# Editing a nanobody against a barstar domain protein

Our target is a barstar (barnase inhibitor) domain-containing protein from a Bacteroidales bacterium.

Target sequence: MIFEIRREILGCELQNYDKRKTRFVFIGPDLTDKHSLLKIISDELGFPDYFGFNWDALDECLRDLHWLTENYVVFVINEKNRILSKEPIGQKNVFFSCLNDASDFWDNINDALESRALLSDLVFDVYYVED

Starting nanobody, numbered sequentially rather than by an antibody scheme: QVQLQESGGGLVQAGGSLRLSCAASGSTSSIRYMGWYRQAPGKQRELVAVIGNVATNYADSVKGRFTISRDNAKNTVYLQMDSLRPEDTAVYYCNAQVISSTRIDYWGQGTQVTVSS

Computed backbone of the complex, before any changes:
Amino acid sequence: MIFEIRREILGCELQNYDKRKTRFVFIGPDLTDKHSLLKIISDELGFPDYFGFNWDALDECLRDLHWLTENYVVFVINEKNRILSKEPIGQKNVFFSCLNDASDFWDNINDALESRALLSDLVFDVYYVED
Amino acid sequence: QVQLQESGGGLVQAGGSLRLSCAASGSTSSIRYMGWYRQAPGKQRELVAVIGNVATNYADSVKGRFTISRDNAKNTVYLQMDSLRPEDTAVYYCNAQVISSTRIDYWGQGTQVTVSS
């Protein structure tokens, strides 16, 4: 699920997650280039060694996540307008599309009316923090 | 186990307002978020609005017209629907997602909203 939230109430919102079952990925303006951003995401989510450090590879890995034992993946995006400051203007929008598409994918994975069993119990939440 | 009871649907003229309510009972302390979905005849169910503890999000088609709110003391979520249009006609479903060892979604039975031109 995708949320917009004020910074001062973020802690109140995040306390609902069981930290033993949750992978938090905090993204902030210190991540100025594509490689450093993809590196932190890969490290936090334990991406396979074949991860190619590009947006298509990110999209594939965020829709897979079969190697995780946690039930919850939670991205917290601080100061979204200031991330990837060393990259061309469109790169932020591609990154946000990858996150939003992944969240929509996981939200809908079990919504087929004919489905009799869960395909996955993974939850993929994205918080865009407003300053 | 969570039980959801919707109310407040009905027939309204275009430009009118309705307020939907969804009361949650049972193991409500585990609820991660609650929301409203809608399904028009022949269409897929779509998200309308969602509320976490305090964080909200809306479908683009309802932004500025609909407001979701939560009363934690009553374990109730509300959808205030203003400036209603004929295309808002649908069955509106309450949803709750529970924090557990597995992902569990609970659904209400649905309430009909009909907007006449």

Every structure and verdict here comes from computation, and no affinity has been measured.

## Round 1: R32->I/A55->Y

We begin with two swaps on the nanobody, R32->I in CDR1 and A55->Y in CDR2. The starting design has no reliable placement on the target, so we cannot say what either old residue touches.

Under this pair, predicted affinity goes down. The variant finds no convincing pose either, which leaves no contacts to explain the drop. The starting design remains our template, the best design so far and the one we edit next.

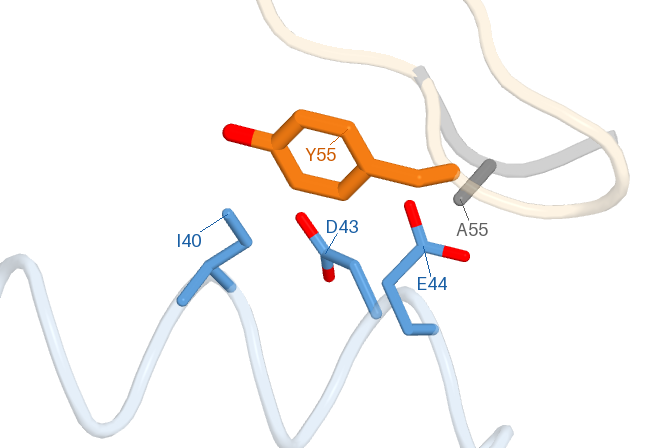
A55->Y near target I40, D43 and E44, with the old binder laid onto the new pose, the old side chain gray, the new one orange and target residues blue. Dashes in these pictures mark polar contacts in a single prediction; only those that persist from model to model count as bonds in the text.

## Round 2: Y33->H/G52->R

Next we take Y33 in CDR1 and G52 in CDR2, again with no trustworthy contacts to start from.

The Y33->H/G52->R variant behaves in the prediction as a greatly improved binder, and it becomes the template. Now we have a pose. H33 rests against target M1. R52 lies against target F3, E13 and Y17, forming a salt bridge with E13 and a hydrogen bond to its backbone. Arginine plausibly suits this spot because its long stem can lie along aromatic rings while its tip meets an acid. The swaps arrive together, though, so we cannot divide the credit.

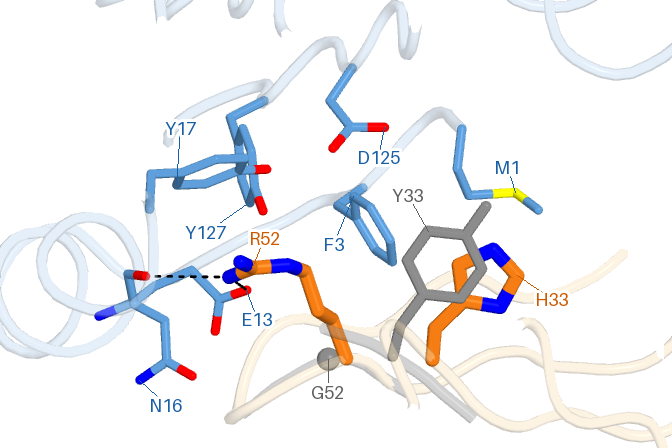
Y33->H/G52->R, with target residues including M1, F3, E13 and Y17.

## Round 3: R52->G/T102->Y

Here we return R52 to glycine, removing the side chain that meets target F3, E13 and Y17. We also put tyrosine at CDR3's T102, which has no consistent contact.

The computed effect on binding is strongly unfavorable, and we keep the template. The pose is no longer dependable. Losing the arginine's salt bridge and packing is a natural explanation, but the tyrosine may contribute too.

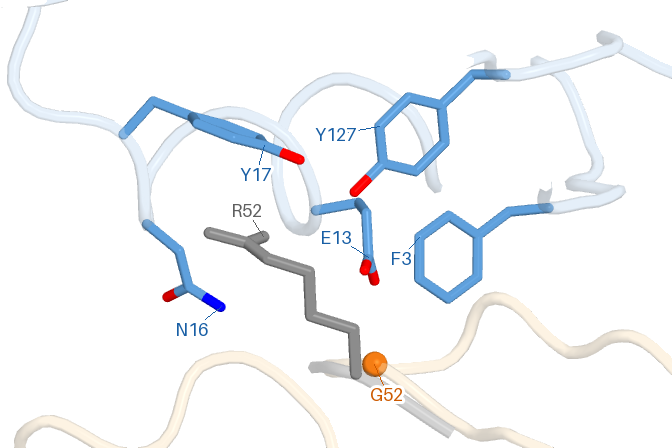
R52->G, with target F3, E13, N16, Y17 and Y127.

## Round 4: A55->Y/T56->F

Both of these swaps sit in CDR2. A55 nestles among target F3, I5, E13 and Y127, and its backbone hydrogen-bonds to E13. T56 pairs backbone to backbone with E4, on a target strand.

The modelled interaction loses a great deal of strength against the template, so neither swap is kept. No reliable pose survives. An alanine with so many neighbors probably has little room to grow into a tyrosine, although F56 could also be responsible.

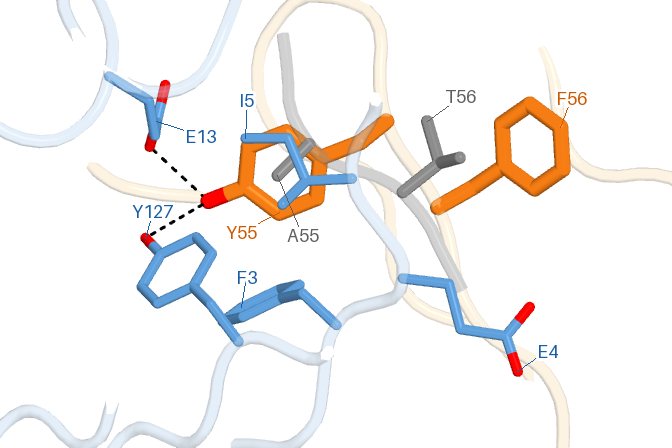
A55->Y/T56->F, with target F3, E4, I5, E13 and Y127.

## Round 5: S101->V

Let's move to CDR3, where S101 only grazes target D121, and try valine.

When we evaluate S101->V, it neither helps nor hurts predicted binding. Valine grazes D121 just as serine does, and the nanobody's R52 loses its packing on target E13 at no evident net cost. Position 101 seems too peripheral for this change to matter. The template stays.

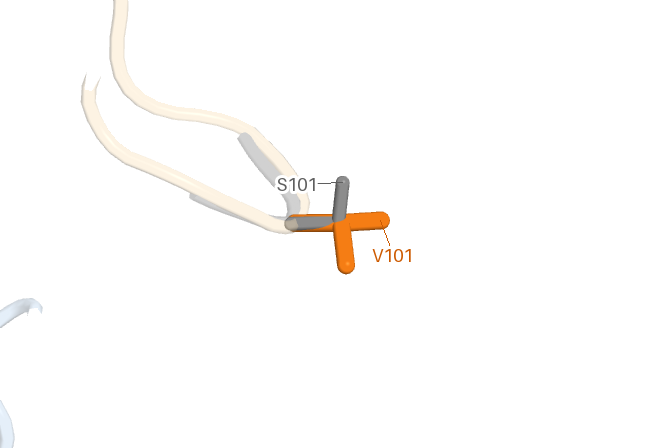
S101->V, with no target residue near enough to be drawn.

## Round 6: I99->V

Still in CDR3, I99 leans on target V123. Valine shortens it by one carbon.

Seemingly, the variant's computed affinity is about the same as the template's. V99 leans on target Y72 instead, so one modest hydrophobic contact appears to substitute for another. We keep isoleucine.

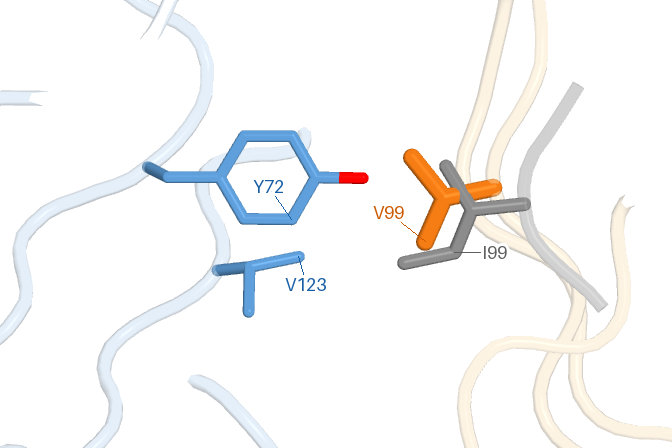
I99->V, with target Y72 and V123.

## Round 7: R103->G

Now consider R103 in CDR3. It hydrogen-bonds to the backbones of target W106, D107 and L122, and it packs against D107. Glycine removes the whole side chain.

Under R103->G, predicted affinity falls sharply, and the template stands. G103 makes no lasting contact. The changes reach CDR2 as well: R52 loses its packing and backbone hydrogen bond at target E13, and A55 parts from target I5. This suggests that the side chain at 103 is an anchor that helps seat the whole nanobody.

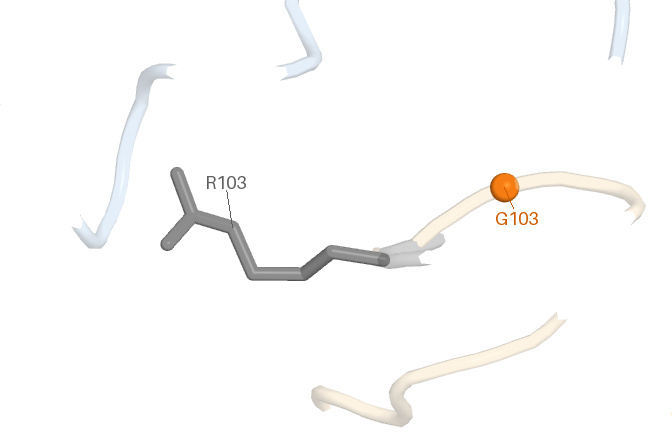
R103->G, with the old binder laid onto the new pose and no target residue near enough to be drawn.

## Round 8: T56->R/S101->P

This round combines arginine at T56, whose backbone pairs with target E4, and proline at S101, on the fringe of target D121.

The variant behaves as a compromised binder in the model, and we set it aside. Both local contacts persist, and R56 gains no salt bridge with E4. What disappears is the hydrogen bond from the nanobody's R52 to the target's E13 backbone. Either swap might shift the loops slightly, but the contacts do not tell us which.

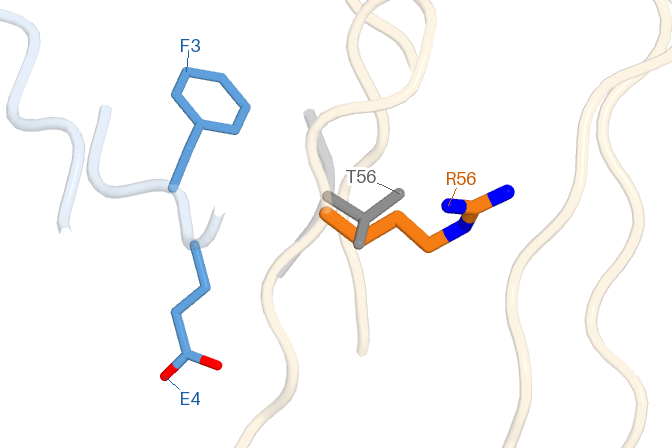
T56->R, with target F3 and E4.

## Round 9: R103->K

We return to R103, with its bonds to the backbones of target W106, D107 and L122. Lysine keeps the positive charge on a smaller tip.

The predicted effect on binding is favorable, and K103 enters the template. It retains the bonds to W106 and L122 and gives up D107. It also packs against target D121 and L122, while its own backbone hydrogen-bonds to target N110. Backbone carbonyls welcome a positively charged donor, and lysine's compact tip may fit among them more comfortably than arginine's broad one.

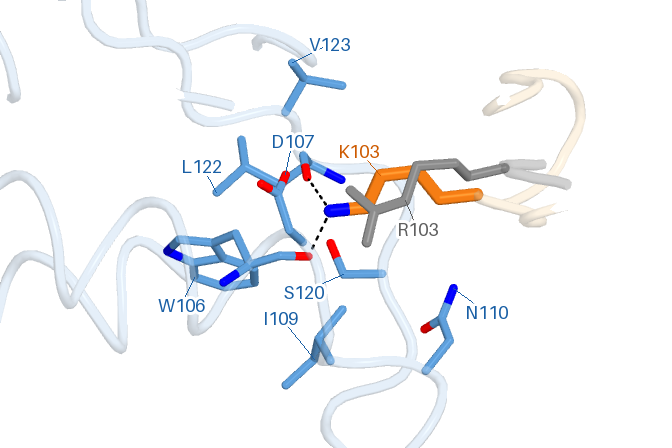
R103->K, with target residues including W106, D107, N110 and L122.

## Round 10: T102->I

Next door, the nanobody's T102 just brushes target N110, S120 and D121. We try isoleucine.

The modelled interaction keeps roughly the strength of the template. I102 now packs against target L119, a sensible hydrophobic pairing, but apparently too small a gain to register. The template keeps threonine.

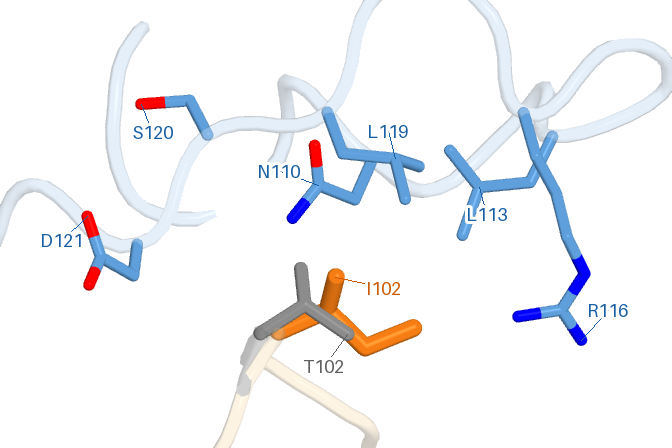
T102->I, with target residues including N110, L119, S120 and D121.

## Round 11: V54->W/T102->I

Now we pair that same swap at the lightly engaged T102 with tryptophan at V54. This CDR2 valine sits against I9 and E13 on a target helix, and its backbone hydrogen-bonds to E13.

On evaluation, the pair helps predicted binding, and both swaps join the template. W54 keeps valine's contacts and extends to target C12, while I102 again meets L119. Nearby, the nanobody's N53 gains packing and a hydrogen bond with target E13, and R52 gains a hydrogen bond to target Y127. Since T102->I alone makes little difference, tryptophan is the likely driver, perhaps by covering more of the helix and settling CDR2.

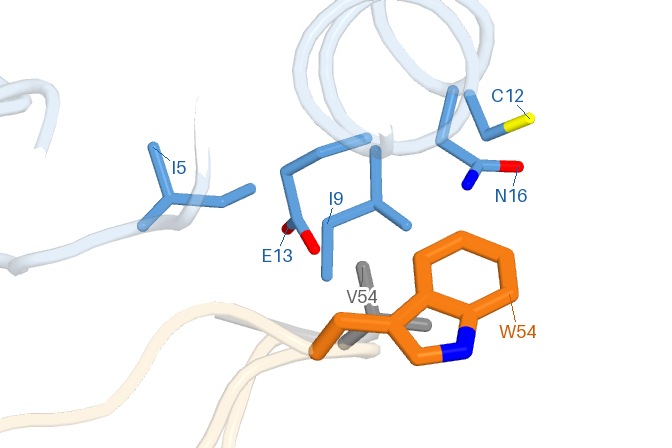
V54->W, with target I5, I9, C12, E13 and N16.

## Round 12: R32->Y/R52->L

Here we replace two nanobody arginines. R32 packs against target V123 and forms a salt bridge with D125. R52 has its salt bridge and backbone bond at target E13, its hydrogen bond to Y127, and its packing on F3 and Y17.

Seemingly, this variant's computed affinity is far lower than the template's, and we discard it. It has no credible pose. Leucine can pack but offers no polar tip, and neither new residue can form a salt bridge. Either loss, or both, could explain the result.

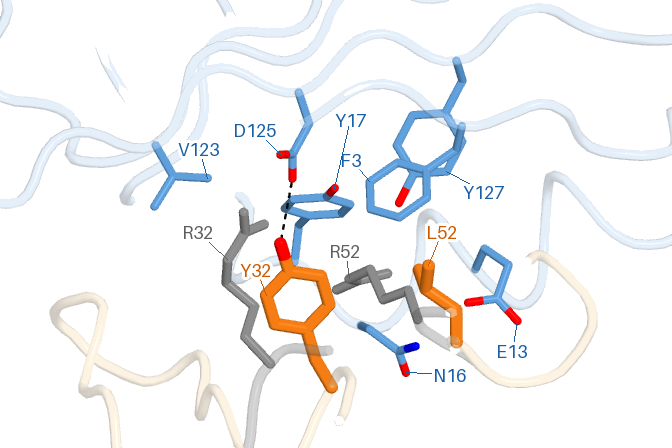
R32->Y/R52->L, with target residues including F3, E13, Y17, V123 and D125.

## Round 13: R32->F

Let's change R32 alone, replacing the partner of target V123 and D125 with phenylalanine.

Under R32->F, predicted affinity drops steeply, so the template is unchanged. The ring packs against target Y17 and Y72 but offers D125 nothing. R52 now bonds to D125 and Y17 and releases the target's E13 backbone. N53 gains a hydrogen bond to target N16, but H33 loses target M1 and V50 loses target F3. My reading is that D125, deprived of its partner, draws R52 out of position.

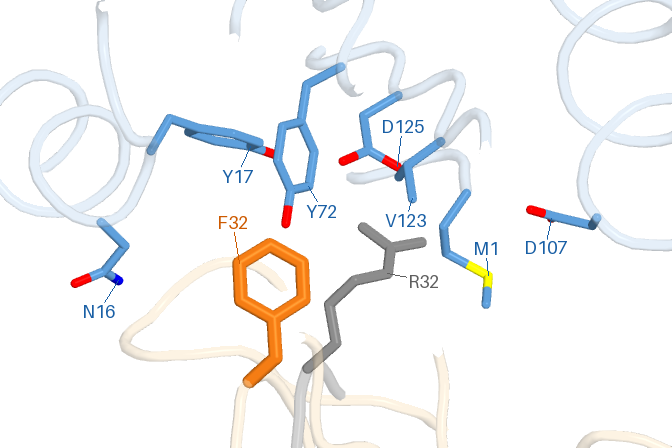
R32->F, with target residues including Y17, Y72, V123 and D125.

## Round 14: I102->W

Back in CDR3, I102 rests against target L119. We enlarge it to tryptophan.

This variant is modelled as a severely compromised binder, and isoleucine stays. W102 touches both L119 and D121, but look elsewhere: R32 loses target V123, and R52 again turns to target Y17 and D125, giving up its packing and backbone bond at E13. The bulky ring may nudge the nanobody off its seat, so an extra local contact comes at a cost across the interface.

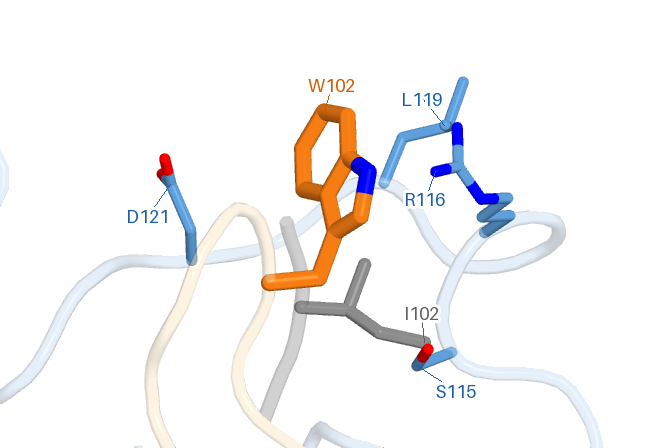
I102->W, with target S115, R116, L119 and D121.

## Round 15: R32->H

We come back to R32, which holds target V123 and D125, this time with histidine.

The computed effect on binding is favorable, and H32 goes into the template. It reaches target Y17 and Y72, as phenylalanine does, but it also keeps V123 and hydrogen-bonds to D125. The nanobody's N53 gains a hydrogen bond to target N16. Comparing the three side chains, we can infer that this site rewards a ring, provided D125 still has a polar partner.

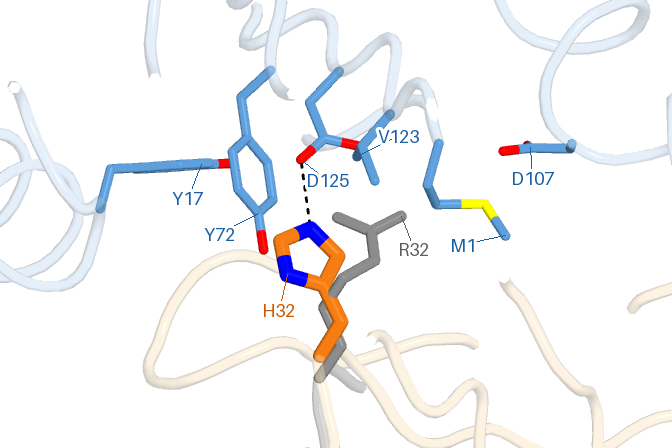
R32->H, with target residues including Y17, Y72, V123 and D125.

## Round 16: N53->V/A55->T

These swaps are in CDR2. N53 packs against target E13 and hydrogen-bonds to E13 and N16. A55 sits among target F3, I5, E13 and Y127. The backbones of both also bond to E13.

The predicted interaction loses much of its strength against the template, and we keep neither swap. The pose becomes unreliable. Valine cannot make asparagine's side-chain bonds, and branched threonine may crowd alanine's niche, but we cannot separate the two effects.

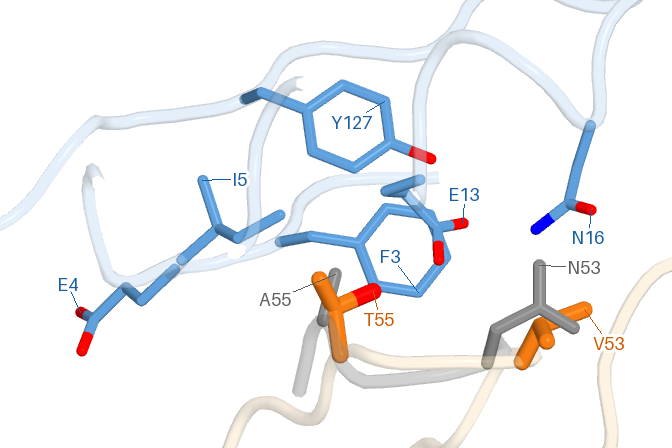
N53->V/A55->T, with target F3, E4, I5, E13, N16 and Y127.

## The resulting design

Our best design is the round 15 template, which carries R32->H/Y33->H/G52->R/V54->W/T102->I/R103->K. It has a confidently modelled interface and is predicted to bind far better than the start.

Final sequence: QVQLQESGGGLVQAGGSLRLSCAASGSTSSIHHMGWYRQAPGKQRELVAVIRNWATNYADSVKGRFTISRDNAKNTVYLQMDSLRPEDTAVYYCNAQVISSIKIDYWGQGTQVTVSS

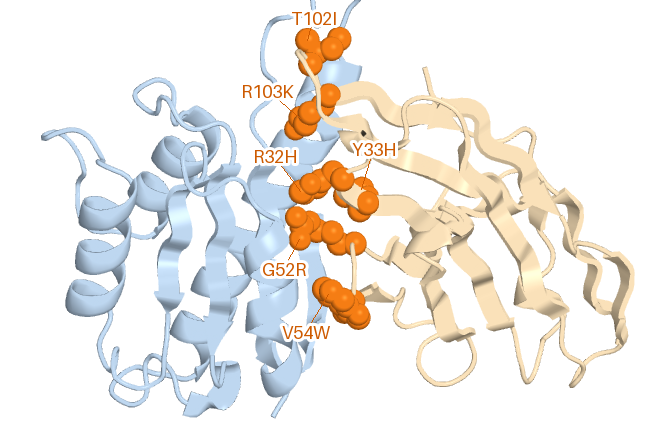
The whole final complex, with the target pale blue, the binder pale orange and the side chains that differ from the start as orange spheres.

## What this target wants

The predictions favor a CDR2 gathered around target E13. That means arginine at 52 for the salt bridge, asparagine at 53 for hydrogen bonds, a broad hydrophobic ring at 54 and, probably, a small residue at 55. The backbone at 56 pairs with target E4, which also forms a salt bridge with the nanobody's framework K63, while H33 and V50 cover target M1 and F3.

On either side, they favor histidine at 32, which serves both the target's tyrosines and D125, and lysine at 103, which reaches the backbones of target W106 and L122. Positions 99, 101 and 102 tolerate the modest aliphatic swaps we try there.

They argue against a purely nonpolar ring at 32, tryptophan at 102 and glycine at 103. With less certainty, because those swaps come in pairs, they also disfavor replacing R52 or N53, or enlarging A55. Above all, watch the bond between the nanobody's R52 and the target's E13 backbone: each variant that loses it is predicted to bind worse, even when it gains contacts elsewhere.